Fitting a nanobody to an F-box only protein 39-like target

The site on this Camelus F-box only protein 39-like target poses a mixed chemical problem. Leucines and phenylalanines from helices and strands lie beside glutamates and backbone polar groups. A binder has to cover the greasy side chains without stranding a charge or hydrogen-bonding group away from both water and a partner.

Target sequence: MEQSSQSQHLCPHLSSPLALFQKLTFEFNNNHESLDEELHLLILSCRKLFYFKIWAFLDVKFVERILKSQEEGQCALRTLKVRIYTNRCETNEEDRTLREIYRKYRKLIDSELNYFVIAYPMM

The binder is a 119-residue nanobody (VHH), starting from: QVQLQESGGGLVQAGGSLRLSCAASGIIGVILVMAWYRQTPGKQRERIAIIGADRRTVYVDSVKGRFTISRDDAKNTMYLQMNSLIPEDTAVYYCNLLLGRGTRLSSFWGRGTQVTVSS

Residues are numbered sequentially along each chain, not by an antibody scheme. Every structure and outcome here is a model's prediction, with no experimental test behind it. Each variant mutates the incumbent, the best binder so far, and is compared with it.

1. G52S adds a small side chain in CDR2, where the glycine only grazes target L41. The variant ranks better and becomes the incumbent. The serine rests against L41, so it probably fills a little space that glycine leaves empty.

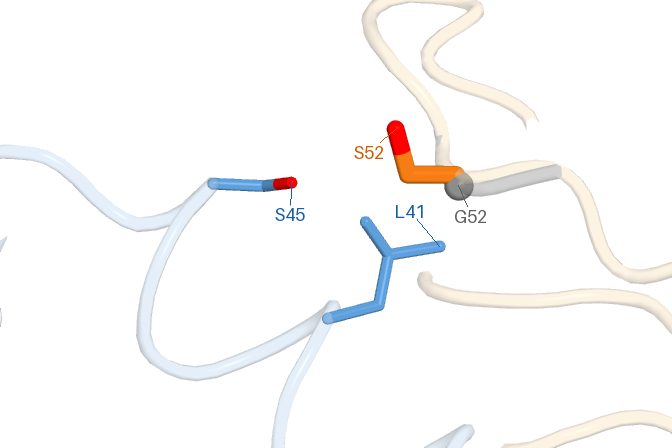
G52S beside target L41 and S45, with the old side chain in gray, the new one in orange and target residues in blue. These views use one predicted model apiece and draw its polar contacts as dashes; the description keeps to bonds found in a majority of the models.

2. A35F replaces a CDR1 alanine that sits against target E38. Predicted binding is far weaker, and the mutation is dropped. The model finds no convincing bound arrangement. A phenyl ring plausibly crowds E38, which in the starting design hydrogen-bonds to binder Y37 and forms a salt bridge with binder R47.

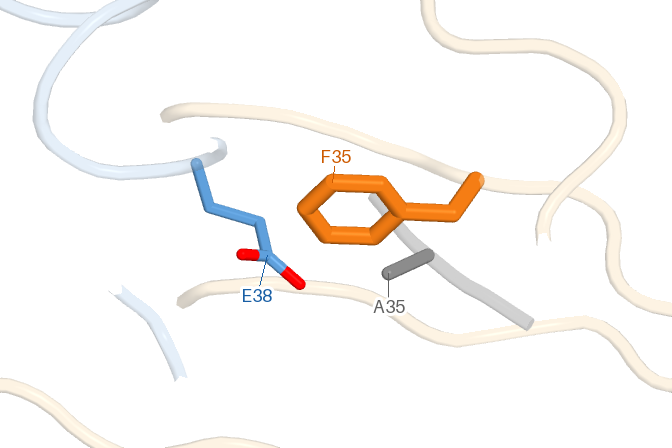
A35F and target E38.

3. V33M lengthens a CDR1 side chain in contact with target E38 and L42. The calculation disfavors it, so valine stays. Methionine keeps both neighbors and adds target L41, while binder L32 and G102 pick up target M1. These gains do not explain the result, though trading a compact side chain for a flexible one may carry a cost.

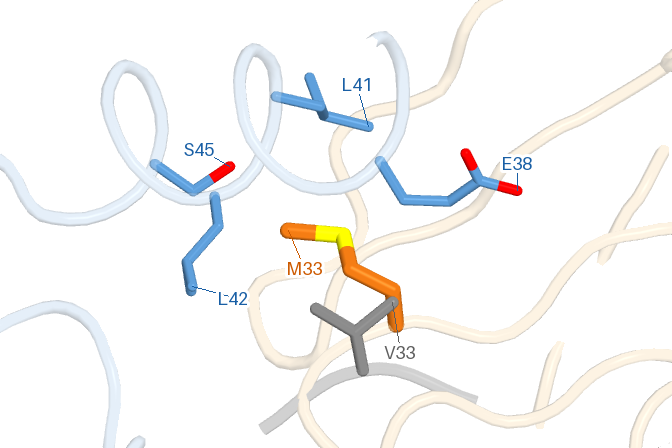
V33M among target E38, L41, L42 and S45.

4. V30I, A35N and R56W come together. In CDR1, V30 lies against target P17 and F21, and A35 against target E38. In CDR2, R56 hydrogen-bonds to the backbone of target L44, but sits near the like charge of the target's R47. This variant ranks far worse and is discarded. The binder shifts: I30 has no stable partner, N35 and W56 only brush the target, and binder V33 leaves target L42. Any relief of charge repulsion seems outweighed by the poorer fit, but no single mutation can be blamed.

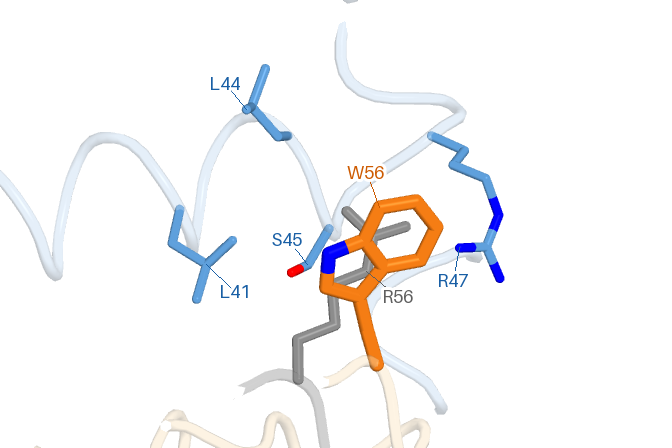
R56W near target L41, L44, S45 and R47.

5. L105R alters a CDR3 leucine that contacts target F26 and L42 while its backbone hydrogen-bonds to that of target T25. The mutation is predicted to diminish binding sharply, and leucine is retained. No reliable complex emerges. The likely difficulty is placing a charged group among hydrocarbon side chains, which cannot replace the water it gives up.

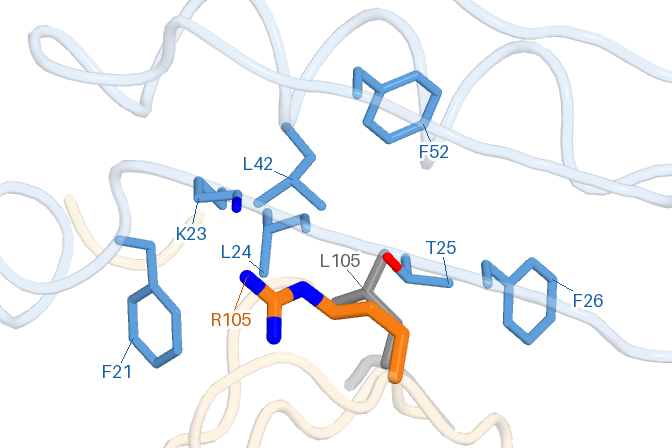
L105R laid onto the earlier design's pose, with target F21, K23, L24, T25, F26, L42 and F52.

6. L98H, L105A and S107V all fall in CDR3. L98 touches target E38, L105 holds target T25, F26 and L42, and S107 skims target F26 and L35. By the model, the variant is less likely to bind, and none of it is kept. H98 adds target L39, V107 settles against target F26, F28 and L35, and binder R104 forms a salt bridge with target E27. A105 extends the backbone bonding to E27 but loses L42. That lost packing, or a polar histidine beside L39, may outweigh the gains.

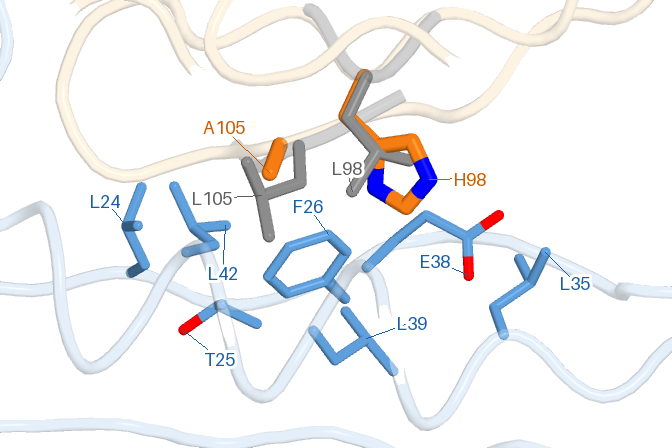
L105A and L98H with target L24, T25, F26, L35, E38, L39 and L42.

7. L98F, R101H and T103N also change CDR3. L98 contacts target E38, R101 grazes target F21, and T103 lies against target K23 with a backbone hydrogen bond to target T25. Predicted binding is stronger, and all three mutations enter the incumbent. F98 reaches target F26, L35, L39 and L42 as well as E38, and binder L32 gains target C46. H101 and N103 repeat their predecessors' contacts. A ring filling the hydrophobic space between strand and helix is the likeliest explanation, although this variant does not isolate it.

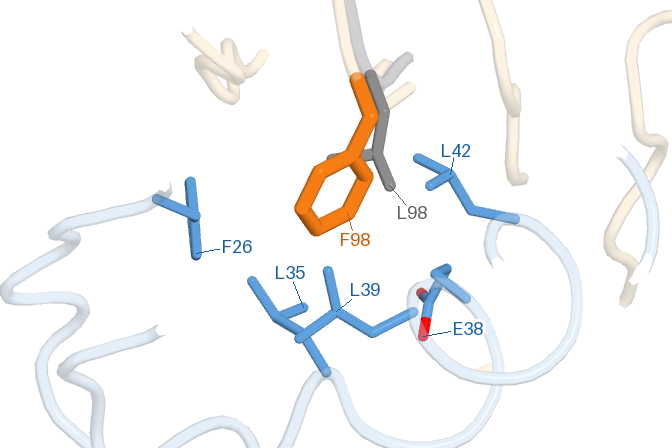
L98F among target F26, L35, E38, L39 and L42.

8. L32M, L105A and S107W span CDR1 and CDR3. L32 touches target F21, L42 and C46; L105 touches target T25, F26 and L42; and S107 now meets target F26 and F28. The combination ranks worse, leaving the incumbent in place. M32 trades C46 for target L18, L24 and F26, and binder D54 loses L18. W107 gives up F26 while reaching target N30 and L35. A105 again keeps its backbone bond but loses L42, a shared feature that makes it a suspect here too.

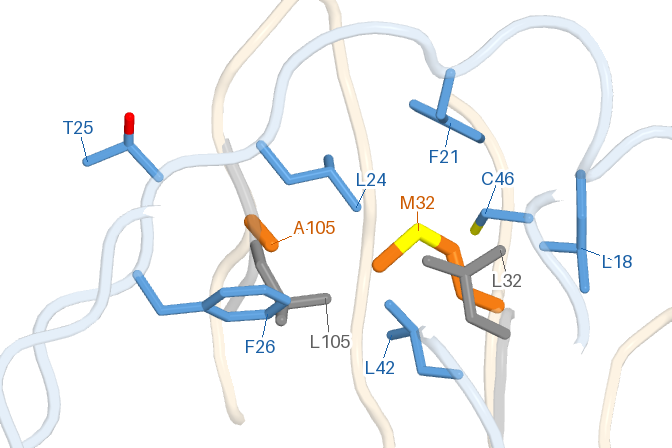
L32M and L105A with target L18, F21, L24, T25, F26, L42 and C46.

9. N103T restores threonine where the asparagine contacts target K23 and bonds to the backbone of target T25. Predicted binding is essentially unchanged, so N103 remains. Threonine makes the same contacts, as expected when the hydrogen bond uses main-chain atoms. This suggests that the gain in variant 7 comes from position 98, position 101 or both.

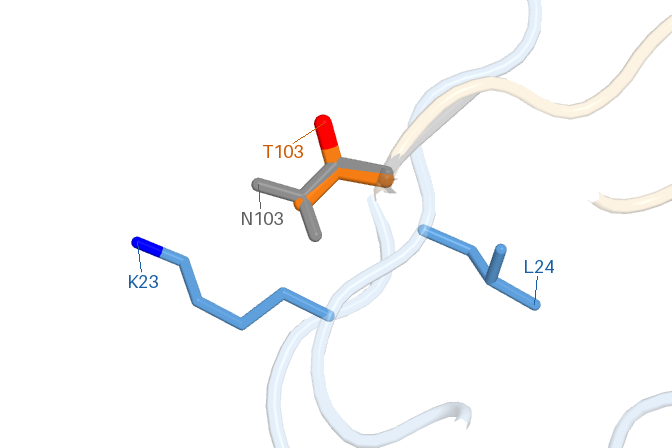
N103T beside target K23 and L24.

10. A35I, I50K and A53L enlarge residues in CDR1 and CDR2. A35 lightly touches target E38, I50 lies across target E37, E38 and L41, and A53 meets target L18. The calculation strongly disfavors the set, which is rejected. No trustworthy pose is found. Lysine might seem a natural partner for the glutamates, but it could spoil the packing on L41, and extra bulk at 35 or 53 could clash. These causes cannot be separated.

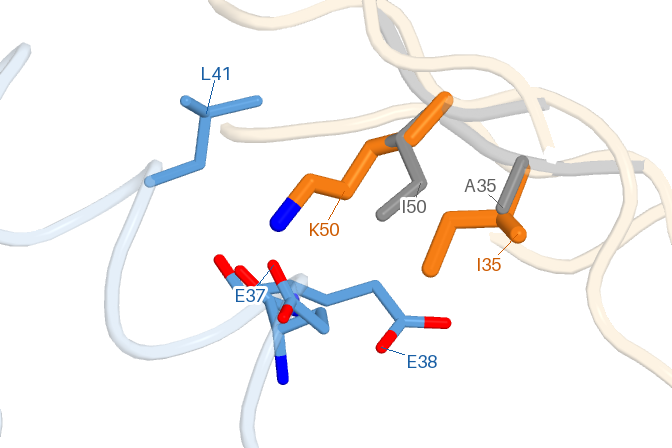
I50K and A35I laid onto the earlier design's pose, with target E37, E38 and L41.

11. R56V, N96W and L105M are combined. R56 rests on target L41 and L44 near the target's R47, N96 in CDR3 brushes target E38, and L105 contacts target T25, F26 and L42. The variant is far less likely to bind, by the model, and the incumbent stands. Without a dependable complex, the reason is uncertain. Tryptophan may crowd E38, as suspected for large residues at 35, but the other mutations also disturb existing packing.

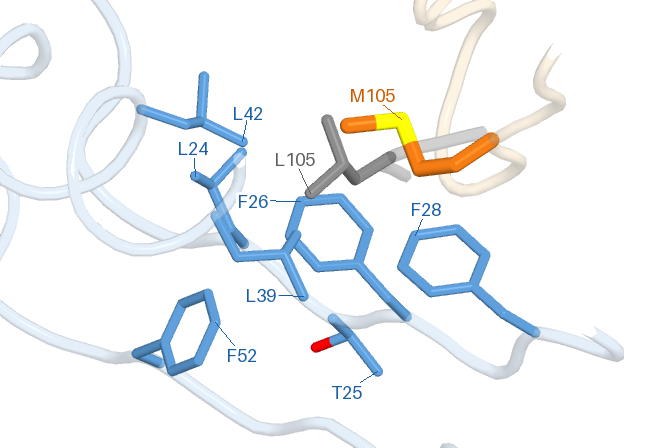
L105M with target L24, T25, F26, F28, L39, L42 and F52.

12. V30I, F98L and L105I exchange one hydrophobic residue for another at each site. V30 touches target P17 and F21, F98 spans target F26, L35, E38, L39 and L42, and L105 holds target T25, F26 and L42. Predicted binding is weaker, so the mutations are set aside. I30 keeps only F21, L98 only E38, and I105 only F26, without the backbone bond to T25. Binder L32 also loses target C46. A salt bridge from binder R104 to target E27 apparently cannot compensate. Shape seems to matter here as well as hydrophobicity.

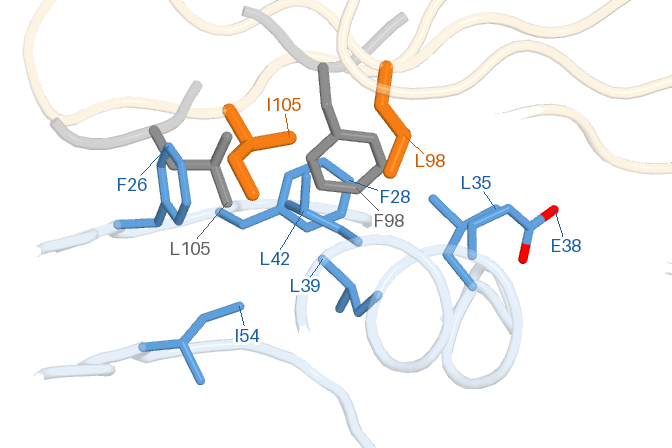
L105I and F98L with target F26, F28, L35, E38, L39, L42 and I54.

13. S107L replaces a small polar residue lying against target F26 and F28. It is predicted to boost binding, and the variant takes over as incumbent. Leucine keeps both rings and adds target L35, while binder A35 and Y37 pack against target E38. Covering this nonpolar patch with hydrocarbon probably suits it better than a hydroxyl does. The similar contacts of V107 in variant 6 may have been masked by the accompanying mutations.

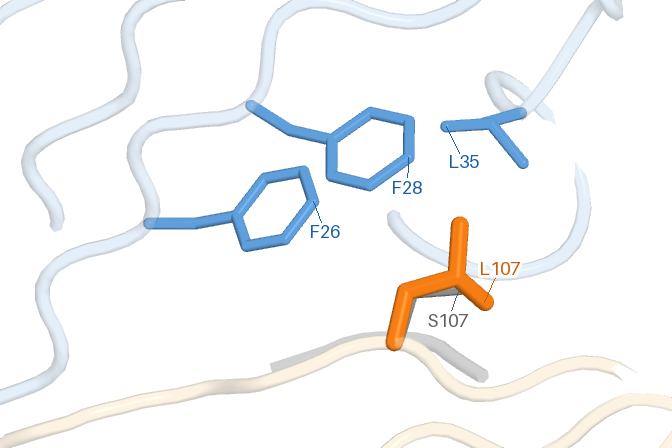
S107L against target F26, F28 and L35.

14. L107F puts a ring in place of the leucine touching target F26, F28 and L35. The two designs rank about equally, and leucine stays. Phenylalanine meets the same partners, suggesting that the patch accepts either shape and offers no extra reward for aromaticity.

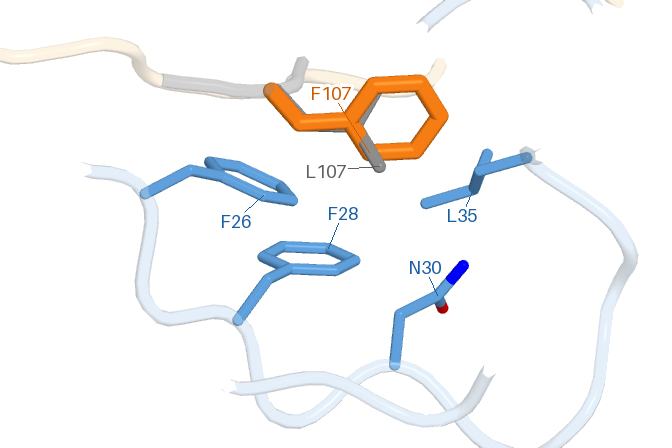
L107F with target F26, F28, N30 and L35.

15. F98Y adds a hydroxyl to the ring that contacts target F26, L35, E38, L39 and L42. The calculation shows no real preference, so F98 is kept. Tyrosine retains F26, E38 and L39 but loses L35 and L42. Elsewhere, binder R47 gains packing on E38 and binder V58 leaves target L41. Either ring appears adequate, even with these altered contacts.

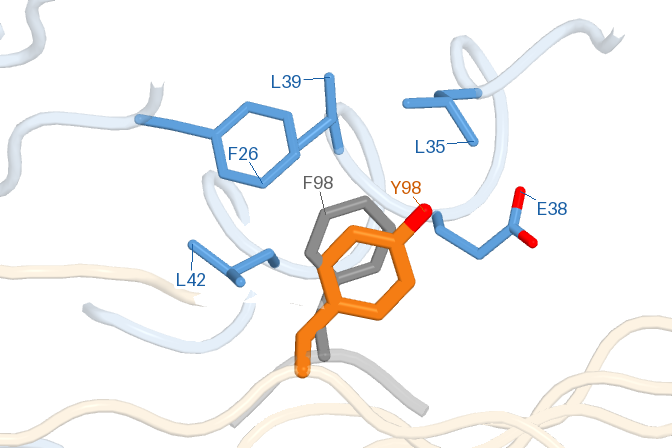
F98Y among target F26, L35, E38, L39 and L42.

16. H101I, N103S and L107Y modify CDR3. H101 skims target F21, N103 meets target K23 and the backbone of target T25, and L107 covers target F26, F28 and L35. The variant ranks worse and is not adopted. All three new residues keep those contacts, S103 adds a hydrogen bond to T25, and binder L32 loses target C46. The contacts offer little explanation, though a tyrosine hydroxyl near the nonpolar patch may be costly.

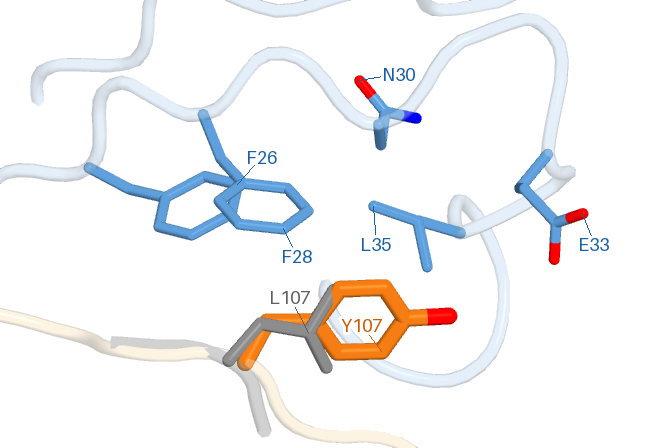
L107Y with target F26, F28, N30, E33 and L35.

The best design overall is variant 13, carrying G52S, L98F, R101H, T103N and S107L. It ranks far better than the start, and its interface is predicted with confidence.

Final sequence: QVQLQESGGGLVQAGGSLRLSCAASGIIGVILVMAWYRQTPGKQRERIAIISADRRTVYVDSVKGRFTISRDDAKNTMYLQMNSLIPEDTAVYYCNLFLGHGNRLSLFWGRGTQVTVSS

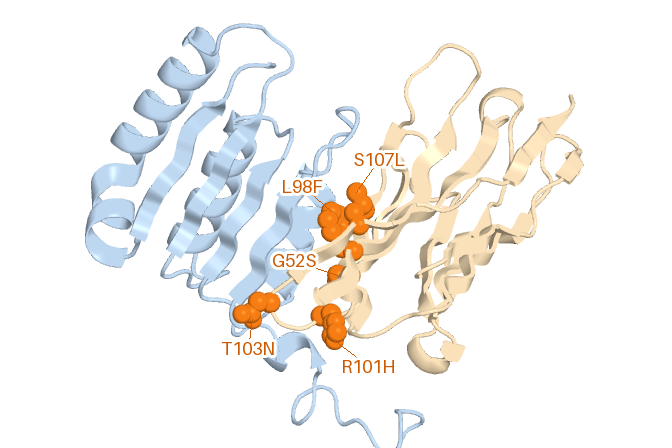
The final complex, with the target in pale blue, the binder in pale orange and side chains that differ from the start as orange spheres.

The predictions favor a binder whose CDR3 covers the target's F26, F28, L35, L39 and L42 with well-fitted hydrophobic side chains. That means phenylalanine or tyrosine at binder position 98, leucine at 105, and leucine or phenylalanine at 107. Binder positions 103 and 105 also bond to the backbone of target T25, with asparagine and threonine equally acceptable at 103.

Along the target helix, the model prefers valine to methionine at binder position 33, and serine to glycine at 52, where the final design hydrogen-bonds to target S45. The binder retains V30 and L32 near target F21, and I50 and R56 on target L41, although these are changed only in combinations. Its framework supplies partners for the acids: Y37 and R47 for target E38, and R45 for target E33.

The predictions argue against a charge at binder position 105 and against bulk beside target E38, where every variant enlarging binder A35 ranks far worse. They also caution against treating extra contacts as progress, since several variants gain partners and still lose predicted binding.